Researcher: The target is a response regulatory domain-containing protein from candidate phyla bacteria.

Target sequence: MRATPLAGVRILLVDDDELVRDSLQEFFVECGAVVVAAASARAGLKAFTQAPPDVLVSDLRMPPGEDGFWLIAAVRALRPEQGGEVPAVAVTGDVIAASQAMAAGFHAVHGKPPRLPDLAALVARLAGVA

Starting antibody Fv, with each chain numbered sequentially: VH: EVQLLESGGRLVQPGGSLTLSCAASGFTFSSYYMSWLRQAPGKGLEWVSGIDGGTGTTYYAASVKGRFTISRDNSKNTLYLQMNSLTADDTAVYYCAKALQGFIPVLGFDYWGQGTLVTVSS VL: DIQMTQSPSTLSASVGDRVNITCRASQSVYEFLAWYQQKPGKAPKFLMYKADILGTGVPSRFSGSGSGTEFTLTISSLQPDDFATYYCQHGLYNPTTFGQGTKVEIK

Backbone model:
């Protein structure tokens, strides 16, 4: 029996690093999630407004252009019925940025490289399926 | 129509305590970030504390952290500010304000109460 | 914390004048800046958000510009109702902070 702890959970994944983005997408799909991936903060917001996810998973640093702090501020500027209160996880290699991410409206911070089972468990809890 | 009505402001001695209330109506109270702000006589606006609509996470200005406690009762549509260890620097008109959003006031506060005066003097 | 600095502190103007008020942030707040108008003895009135979007019922003579660290509130033709103190505020994250205010007085 295959474990699918994220069965049916809609995830928007935003990360500018193609290798990290592809690896996380494959992992979340293996967990049963429906994943939309975006390579930039602007593309992430566009995807968000087209189909609000159950959980947002976003990198904090995405040069060039707008970063994850802009993305979360733009999402929180949406009305609640447009997904402005979506559970959001920041993924970062900078432990000092954790308090800034929480102050900016993320619900949780996960380190890089991610511990995949821990990240899946976090996303499941935030989505309300665990 | 949105209405916010503060109450509880009065004269208090230094070191004293006071609880402010804000009765809210005209919107789904539980959905929105709510805040207390203050304005000392002749001075500018200062954000004091906020509480989000989702998880009820609380936030405080450094000047009041550890002394003030924000809370909300969604069944009564009421916002509270418990103020302890008051000093003269806490003398101000205190405003209740509603943010446009539920978690962070990224777009600011679209509705404000008329304010309630707290005076801390011996 | 992000420090918000307004200039000028006080501005004297006549009805019909074009008025500009500047707000500077100590670090980027992107477009997430709001403006408020306050008259003596009254609560602040929500004027503008996201740097340039008018609040409900705000006259079109008010406009805003800027992003990042520098923002401007413009009143294209000052009216008697516009003599007030104006505050900027960033909403990027907690704590949110206000500028010190700009008082617009009759000349």
């Amino acid at each position: 029996m295959r474990a699918t702890p994220l069965a049916g959970v809609r995830i928007l994944l935003v990360d500018d690093d193609e290798l990290v983005r592809d690896s996380l997408q494959e992992f979340f799909v293996e967990c049963g999630a429906v994943v939309v991936a975006a390579a930039s903060a602007r593309a992430g917001l566009k995807a968000f407004t087209q189909a609000p996810p159950d959980v947002l998973v976003s990198d904090l640093r995405m040069p060039p252009g707008e970063d994850g702090f802009w993305l979360i501020a733009a999402v929180r500027a949406l009305r609640p019925e447009q997904g402005g209160e979506v559970p959001a996880v920041a993924v970062t290699g900078d432990v000092i940025a954790a308090s800034q991410a929480m102050a900016a409206g993320f619900h949780a911070v996960h380190g890089k490289p991610p511990r995949l089972p821990d990240l899946a468990a976090l996303v499941a809890r935030l989505a309300g399926v665990a | 129509e949105v209405q916010l009505l503060e109450s509880g402001g009065r004269l208090v001695q230094p070191g004293g305590s006071l609880t402010l209330s804000c009765a809210a109506s005209g919107f789904t109270f539980s959905s929105y970030y709510m805040s207390w702000l203050r304005q000392a006589p002749g001075k500018g606006l200062e954000w004091v504390s906020g509480i989000d609509g989702g998880t009820g996470t609380t936030y405080y200005a450094a000047s009041v952290k550890g002394r003030f406690t924000i809370s909300r009762d969604n069944s009564k549509n009421t916002l509270y500010l418990q103020m302890n260890s008051l000093t003269a620097d806490d003398t101000a008109v205190y405003y209740c304000a509603k943010a446009l959003q539920g978690f962070i006031p990224v777009l600011g506060f679209d509705y404000w109460g008329q304010g309630t005066l707290v005076t801390v003097s011996s | 914390d992000i420090q918000m600095t307004q200039s000028p502190s006080t501005l004297s103007a006549s009805v019909g004048d074009r008025v500009n008020i500047t707000c500077r942030a100590s670090q980027s707040v992107y477009e997430f800046l709001a403006w408020y108008q306050q008259k003596p003895g009254k609560a602040p009135k929500f004027l503008m958000y996201k740097a340039d979007i008018l609040g409900t019922g705000v006259p079109s003579r008010f406009s805003g510009s800027g992003s990042g660290t520098e923002f401007t509130l413009t009143i294209s033709s000052l009216q008697p109702d516009d003599f007030a103190t104006y505050y900027c505020q960033h909403g990027l994250y907690n704590p949110t902070t206000f500028g010190q205010g700009t008082k617009v007085e009759i000349k």

Modeller: All structures and outcomes here come from computed models and their interface scores, not from measurements.

Researcher: What does light Leu92→Val/Tyr93→Arg do?

Modeller: In CDR-L3, Leu92 grazes target Phe69, Ala73 and Ala104, while Tyr93 rests against target Ala103 and Ala104. The pair gives a predicted gain and becomes the current lead. Light Arg93 keeps both alanine contacts and adds a hydrogen bond to target Gln100. That may help, but its effect cannot be separated from the valine's.

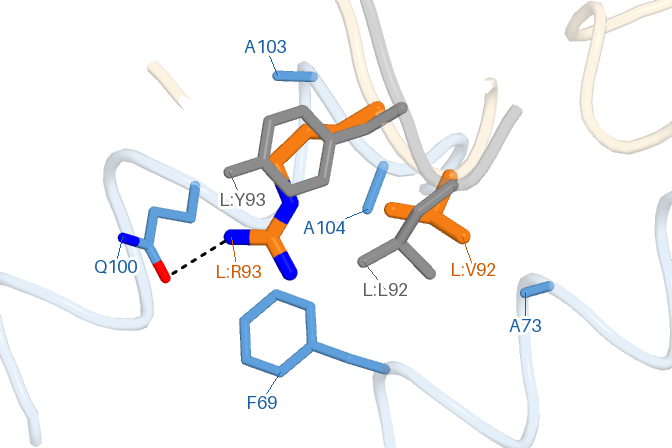
Light Leu92→Val/Tyr93→Arg near target Ala73, Gln100 and Ala104, with old side chains gray, new ones orange and target residues blue. These views use one predicted model apiece and draw its polar contacts as dashes; the text follows the consensus of the predictions, so the two can differ.

Researcher: And light Tyr30→Ile?

Modeller: This CDR-L1 tyrosine hydrogen-bonds to target Asp67 and lies against Phe69 and Trp70. The predicted loss is large. The mutant has no reliable placement, though isoleucine clearly lacks both the ring and the hydroxyl.

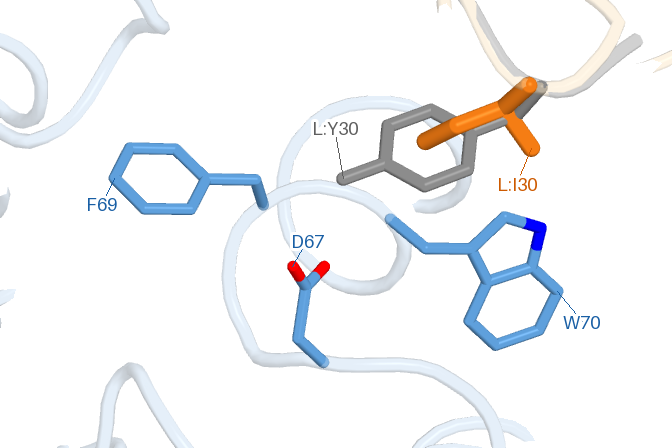
Light Tyr30→Ile, overlaid on the lead's pose, by target Asp67, Phe69 and Trp70.

Researcher: What about heavy Ser31→Leu/light Phe32→His?

Modeller: The serine brushes target Glu85, and the phenylalanine covers target Ala73 and Ala74. This mutant is far inferior by the score, and its position on the target is uncertain. Polar histidine may suit those alanines poorly, but either replacement could be responsible.

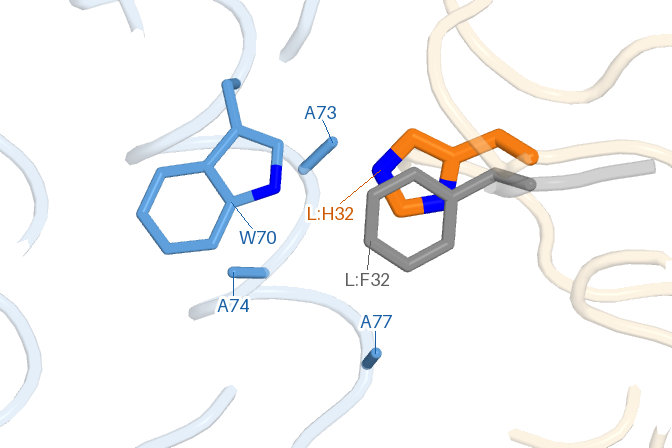
Light Phe32→His, overlaid on the lead's pose, by target Trp70, Ala73 and Ala74.

Researcher: How does heavy Ile104→Leu fare?

Modeller: This CDR-H3 isoleucine contacts target Ala104 and Gly105. The score is essentially unchanged, so isoleucine stays. Leucine keeps only the alanine contact, suggesting some freedom in hydrophobic shape here.

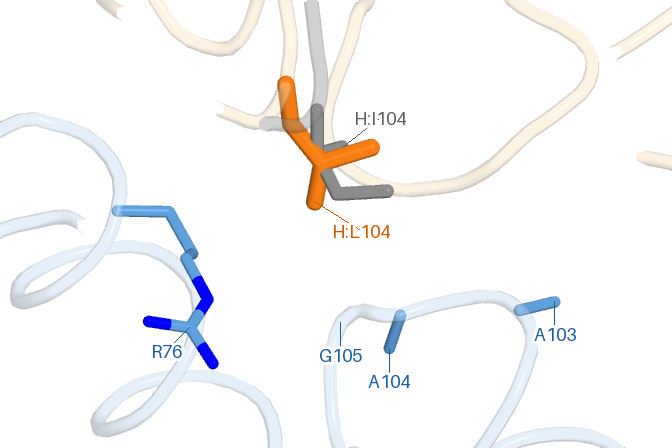
Heavy Ile104→Leu beside target Arg76, Ala104 and Gly105.

Researcher: And heavy Gln101→Ser?

Modeller: The glutamine, also in CDR-H3, leans on target Ala77 and hydrogen-bonds to its backbone. Serine is superior by the score and enters the current lead. It only skims target Arg76, but heavy Ile104 now packs against that arginine. The shorter side chain may let the loop settle more favorably, outweighing the lost bond.

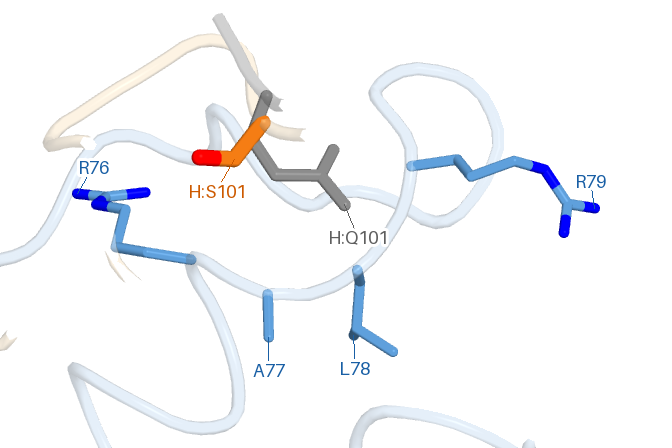
Heavy Gln101→Ser near target Arg76 and Ala77.

Researcher: What comes of heavy Asp52→Ser/light Ala51→Gly/light Asn94→Met?

Modeller: The first two, in CDR-H2 and CDR-L2, have no consistent target contact, while the asparagine's backbone hydrogen-bonds to that of target Ala103. The result is a predicted gain, and all three carry forward. Methionine keeps the backbone bond, the other two still lack steady contact, and heavy Ser31 and Tyr32 now meet target Pro80. A shift in fit may explain the gain, but no single replacement can be credited.

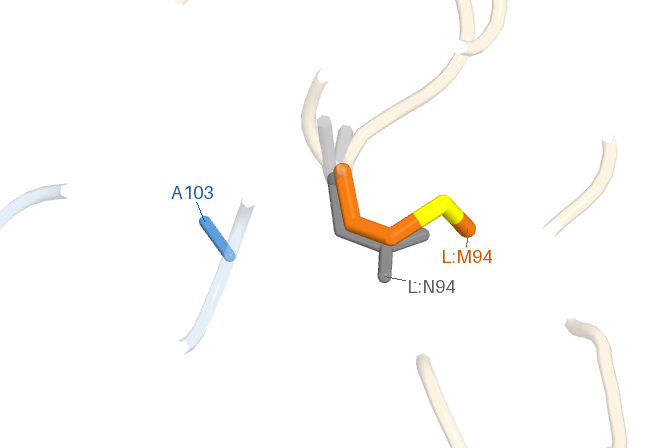
Light Asn94→Met beside target Ala103.

Researcher: What about heavy Phe103→Tyr?

Modeller: This CDR-H3 ring sits against target Arg76, Gly105 and His107. The mutant scores about level, so phenylalanine remains. Tyrosine keeps those contacts and adds a backbone hydrogen bond with target Glu85, to no evident benefit. The shared ring probably matters more.

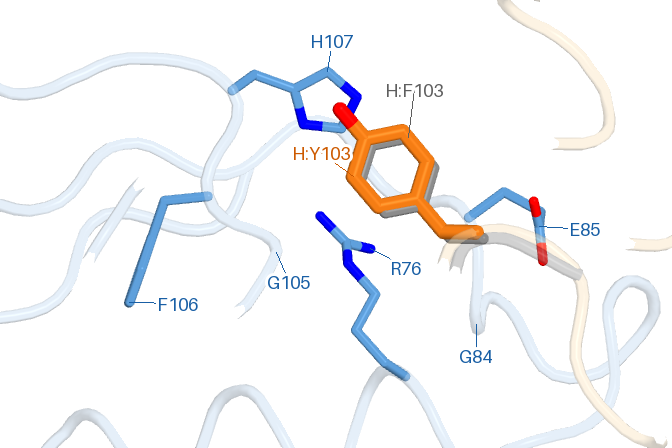
Heavy Phe103→Tyr among target Arg76, Glu85, Gly105 and His107.

Researcher: And light Tyr30→Leu, at the residue touching target Asp67, Phe69 and Trp70?

Modeller: That brings a predicted loss. Leucine holds only Trp70. Light Glu31 also loses its bond to target Trp70, and packing shifts along the target helix. Hydrophobicity alone seems insufficient here.

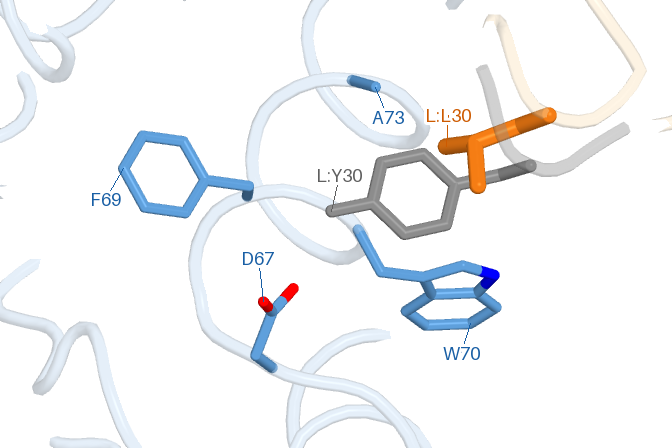
Light Tyr30→Leu near target Asp67, Phe69 and Trp70.

Researcher: What does light Glu31→Ile do?

Modeller: The glutamate hydrogen-bonds to target Trp70. Its replacement is inferior by the score. Isoleucine makes no lasting contact, and its side chain cannot accept a bond from the indole NH, which likely accounts for the loss.

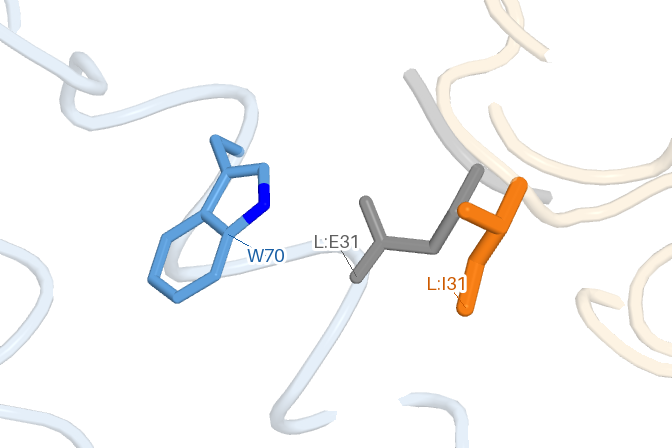
Light Glu31→Ile with target Trp70.

Researcher: How about light Tyr30→Arg, where the tyrosine bonds to target Asp67 and meets Phe69 and Trp70?

Modeller: A large loss is predicted. Arginine lies against target Trp70 and bonds to its backbone, but does not pair with Asp67 despite the opposite charge. The Phe69 contact and light Glu31's bond disappear too. The site seems to need tyrosine's geometry more than a positive charge.

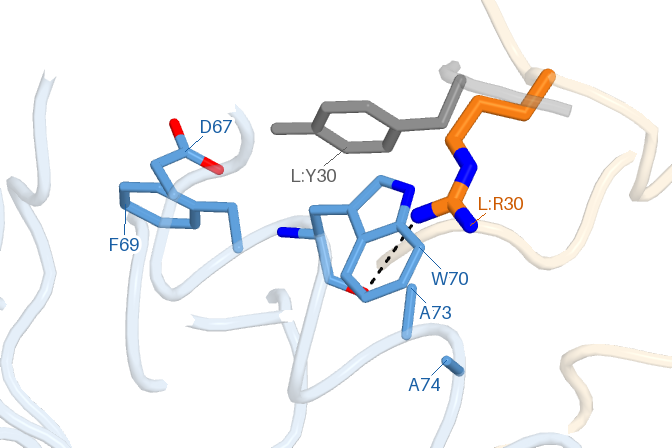
Light Tyr30→Arg near target Asp67, Phe69 and Trp70.

Researcher: And light Tyr30→Ile/Arg93→Asp?

Modeller: The tyrosine has those same three partners, and the arginine rests against target Gln100 and Ala103. By the score, this mutant is far inferior, and no dependable pose emerges. The isoleucine alone was very costly earlier, so the aspartate's share is unknown.

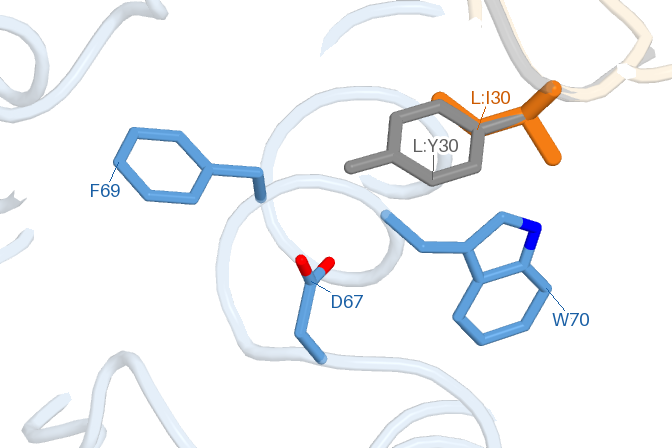
Light Tyr30→Ile, superimposed on the lead's pose, with target Asp67, Phe69 and Trp70.

Researcher: What about light Tyr30→Leu/Glu31→Thr/Val92→Gly?

Modeller: The first two bond to target Asp67 and Trp70 respectively, and the valine contacts target Ala73. Together the replacements give a large predicted loss. Both bonds vanish, leucine retains only target Trp70, and glycine just grazes target Ala104. Leucine alone cost less, so one or both of the others probably add harm.

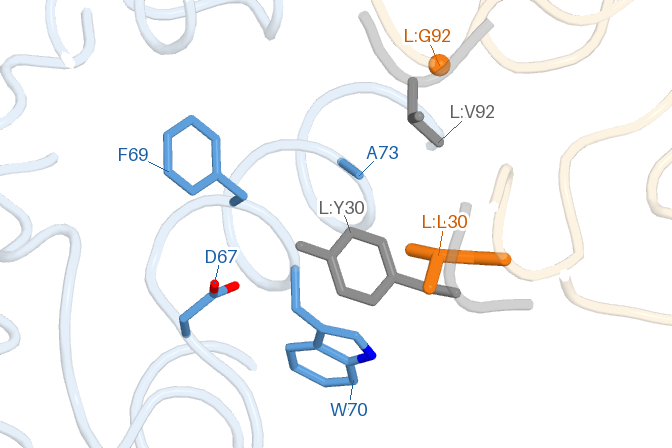
Light Tyr30→Leu/Val92→Gly near target Asp67, Trp70 and Ala73.

Researcher: How does heavy Ser101→Gly/heavy Phe103→Tyr/light Ile53→Thr compare?

Modeller: The serine skims target Arg76 and Ala77, the phenylalanine meets target Arg76, Gly105 and His107, and the CDR-L2 isoleucine has no steady partner. There is no appreciable change, and the current lead stands. Tyrosine preserves the ring's contacts while glycine and threonine touch little or nothing, which may explain the tolerance.

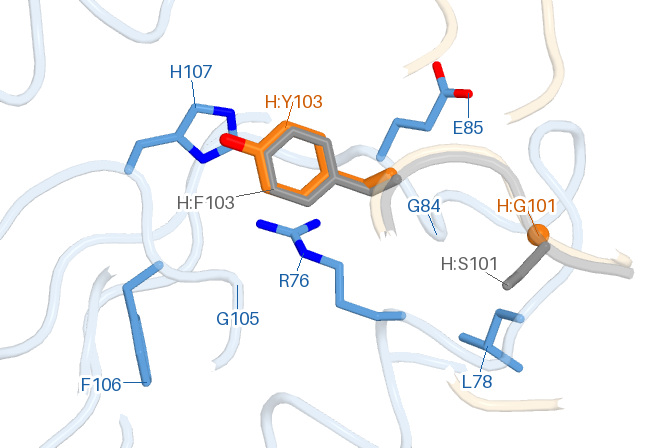
Heavy Ser101→Gly/Phe103→Tyr near target Arg76, Leu78 and His107.

Researcher: And heavy Ile104→Val?

Modeller: In the current lead, the isoleucine touches target Arg76 and Ala104. Valine scores about the same and is not adopted. It keeps only Arg76, again suggesting that exact shape matters little here.

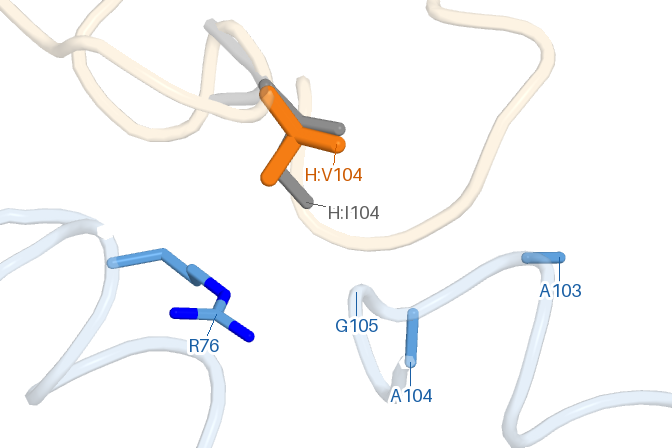
Heavy Ile104→Val beside target Arg76 and Ala104.

Researcher: What does heavy Ser101→Asp/light Arg93→Leu do?

Modeller: The serine lightly touches target Arg76 and Ala77, and the arginine lies against target Gln100 and Ala103. The pair is inferior by the score. Aspartate packs against target Ala77, leucine adds target Ala104, and heavy Phe103 reaches target Glu85, but heavy Ser31 and Tyr32 leave target Pro80. That loss may outweigh the additions, though neither replacement is isolated.

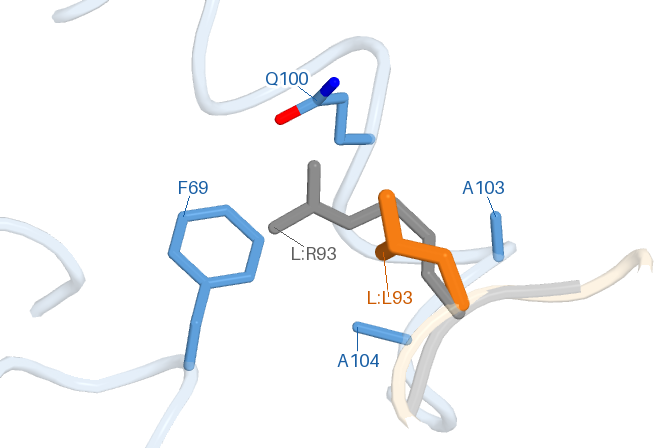
Light Arg93→Leu near target Gln100, Ala103 and Ala104.

Researcher: Which design is best overall?

Modeller: The one carrying heavy Asp52→Ser/Gln101→Ser and light Ala51→Gly/Leu92→Val/Tyr93→Arg/Asn94→Met. It is far superior to the start by the score, with a confidently predicted interface.

Its sequence: VH: EVQLLESGGRLVQPGGSLTLSCAASGFTFSSYYMSWLRQAPGKGLEWVSGISGGTGTTYYAASVKGRFTISRDNSKNTLYLQMNSLTADDTAVYYCAKALSGFIPVLGFDYWGQGTLVTVSS VL: DIQMTQSPSTLSASVGDRVNITCRASQSVYEFLAWYQQKPGKAPKFLMYKGDILGTGVPSRFSGSGSGTEFTLTISSLQPDDFATYYCQHGVRMPTTFGQGTKVEIK

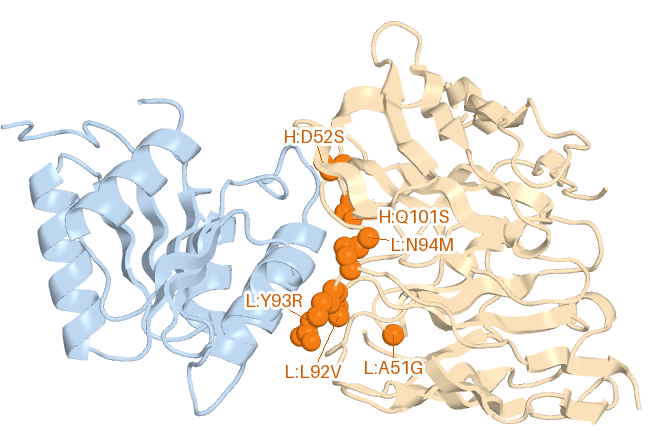
The whole final complex, with the target pale blue, the binder pale orange and changed side chains as orange spheres.

Researcher: What does this target want from a binder?

Modeller: The predictions most clearly favor tyrosine at light 30, against target Asp67, Phe69 and Trp70, and a hydrogen-bond acceptor such as light Glu31 for Trp70. Nonpolar side chains cover the target's helical Ala73, Ala74 and Ala77: light Phe32 and Val92, and heavy Val106 and Leu107, although none is varied alone.

Heavy 103 accepts phenylalanine or tyrosine, heavy 104 accepts isoleucine, leucine or valine, and heavy 101 appears to prefer a small, uncharged residue. Near target Gln100 and Ala103, light Arg93 is favored together with Val92, while light 94 bonds through its backbone.

The predictions argue against aliphatic residues or arginine at light 30, against removing light Glu31's bond and, more tentatively, against giving up the heavy chain's contact with target Pro80.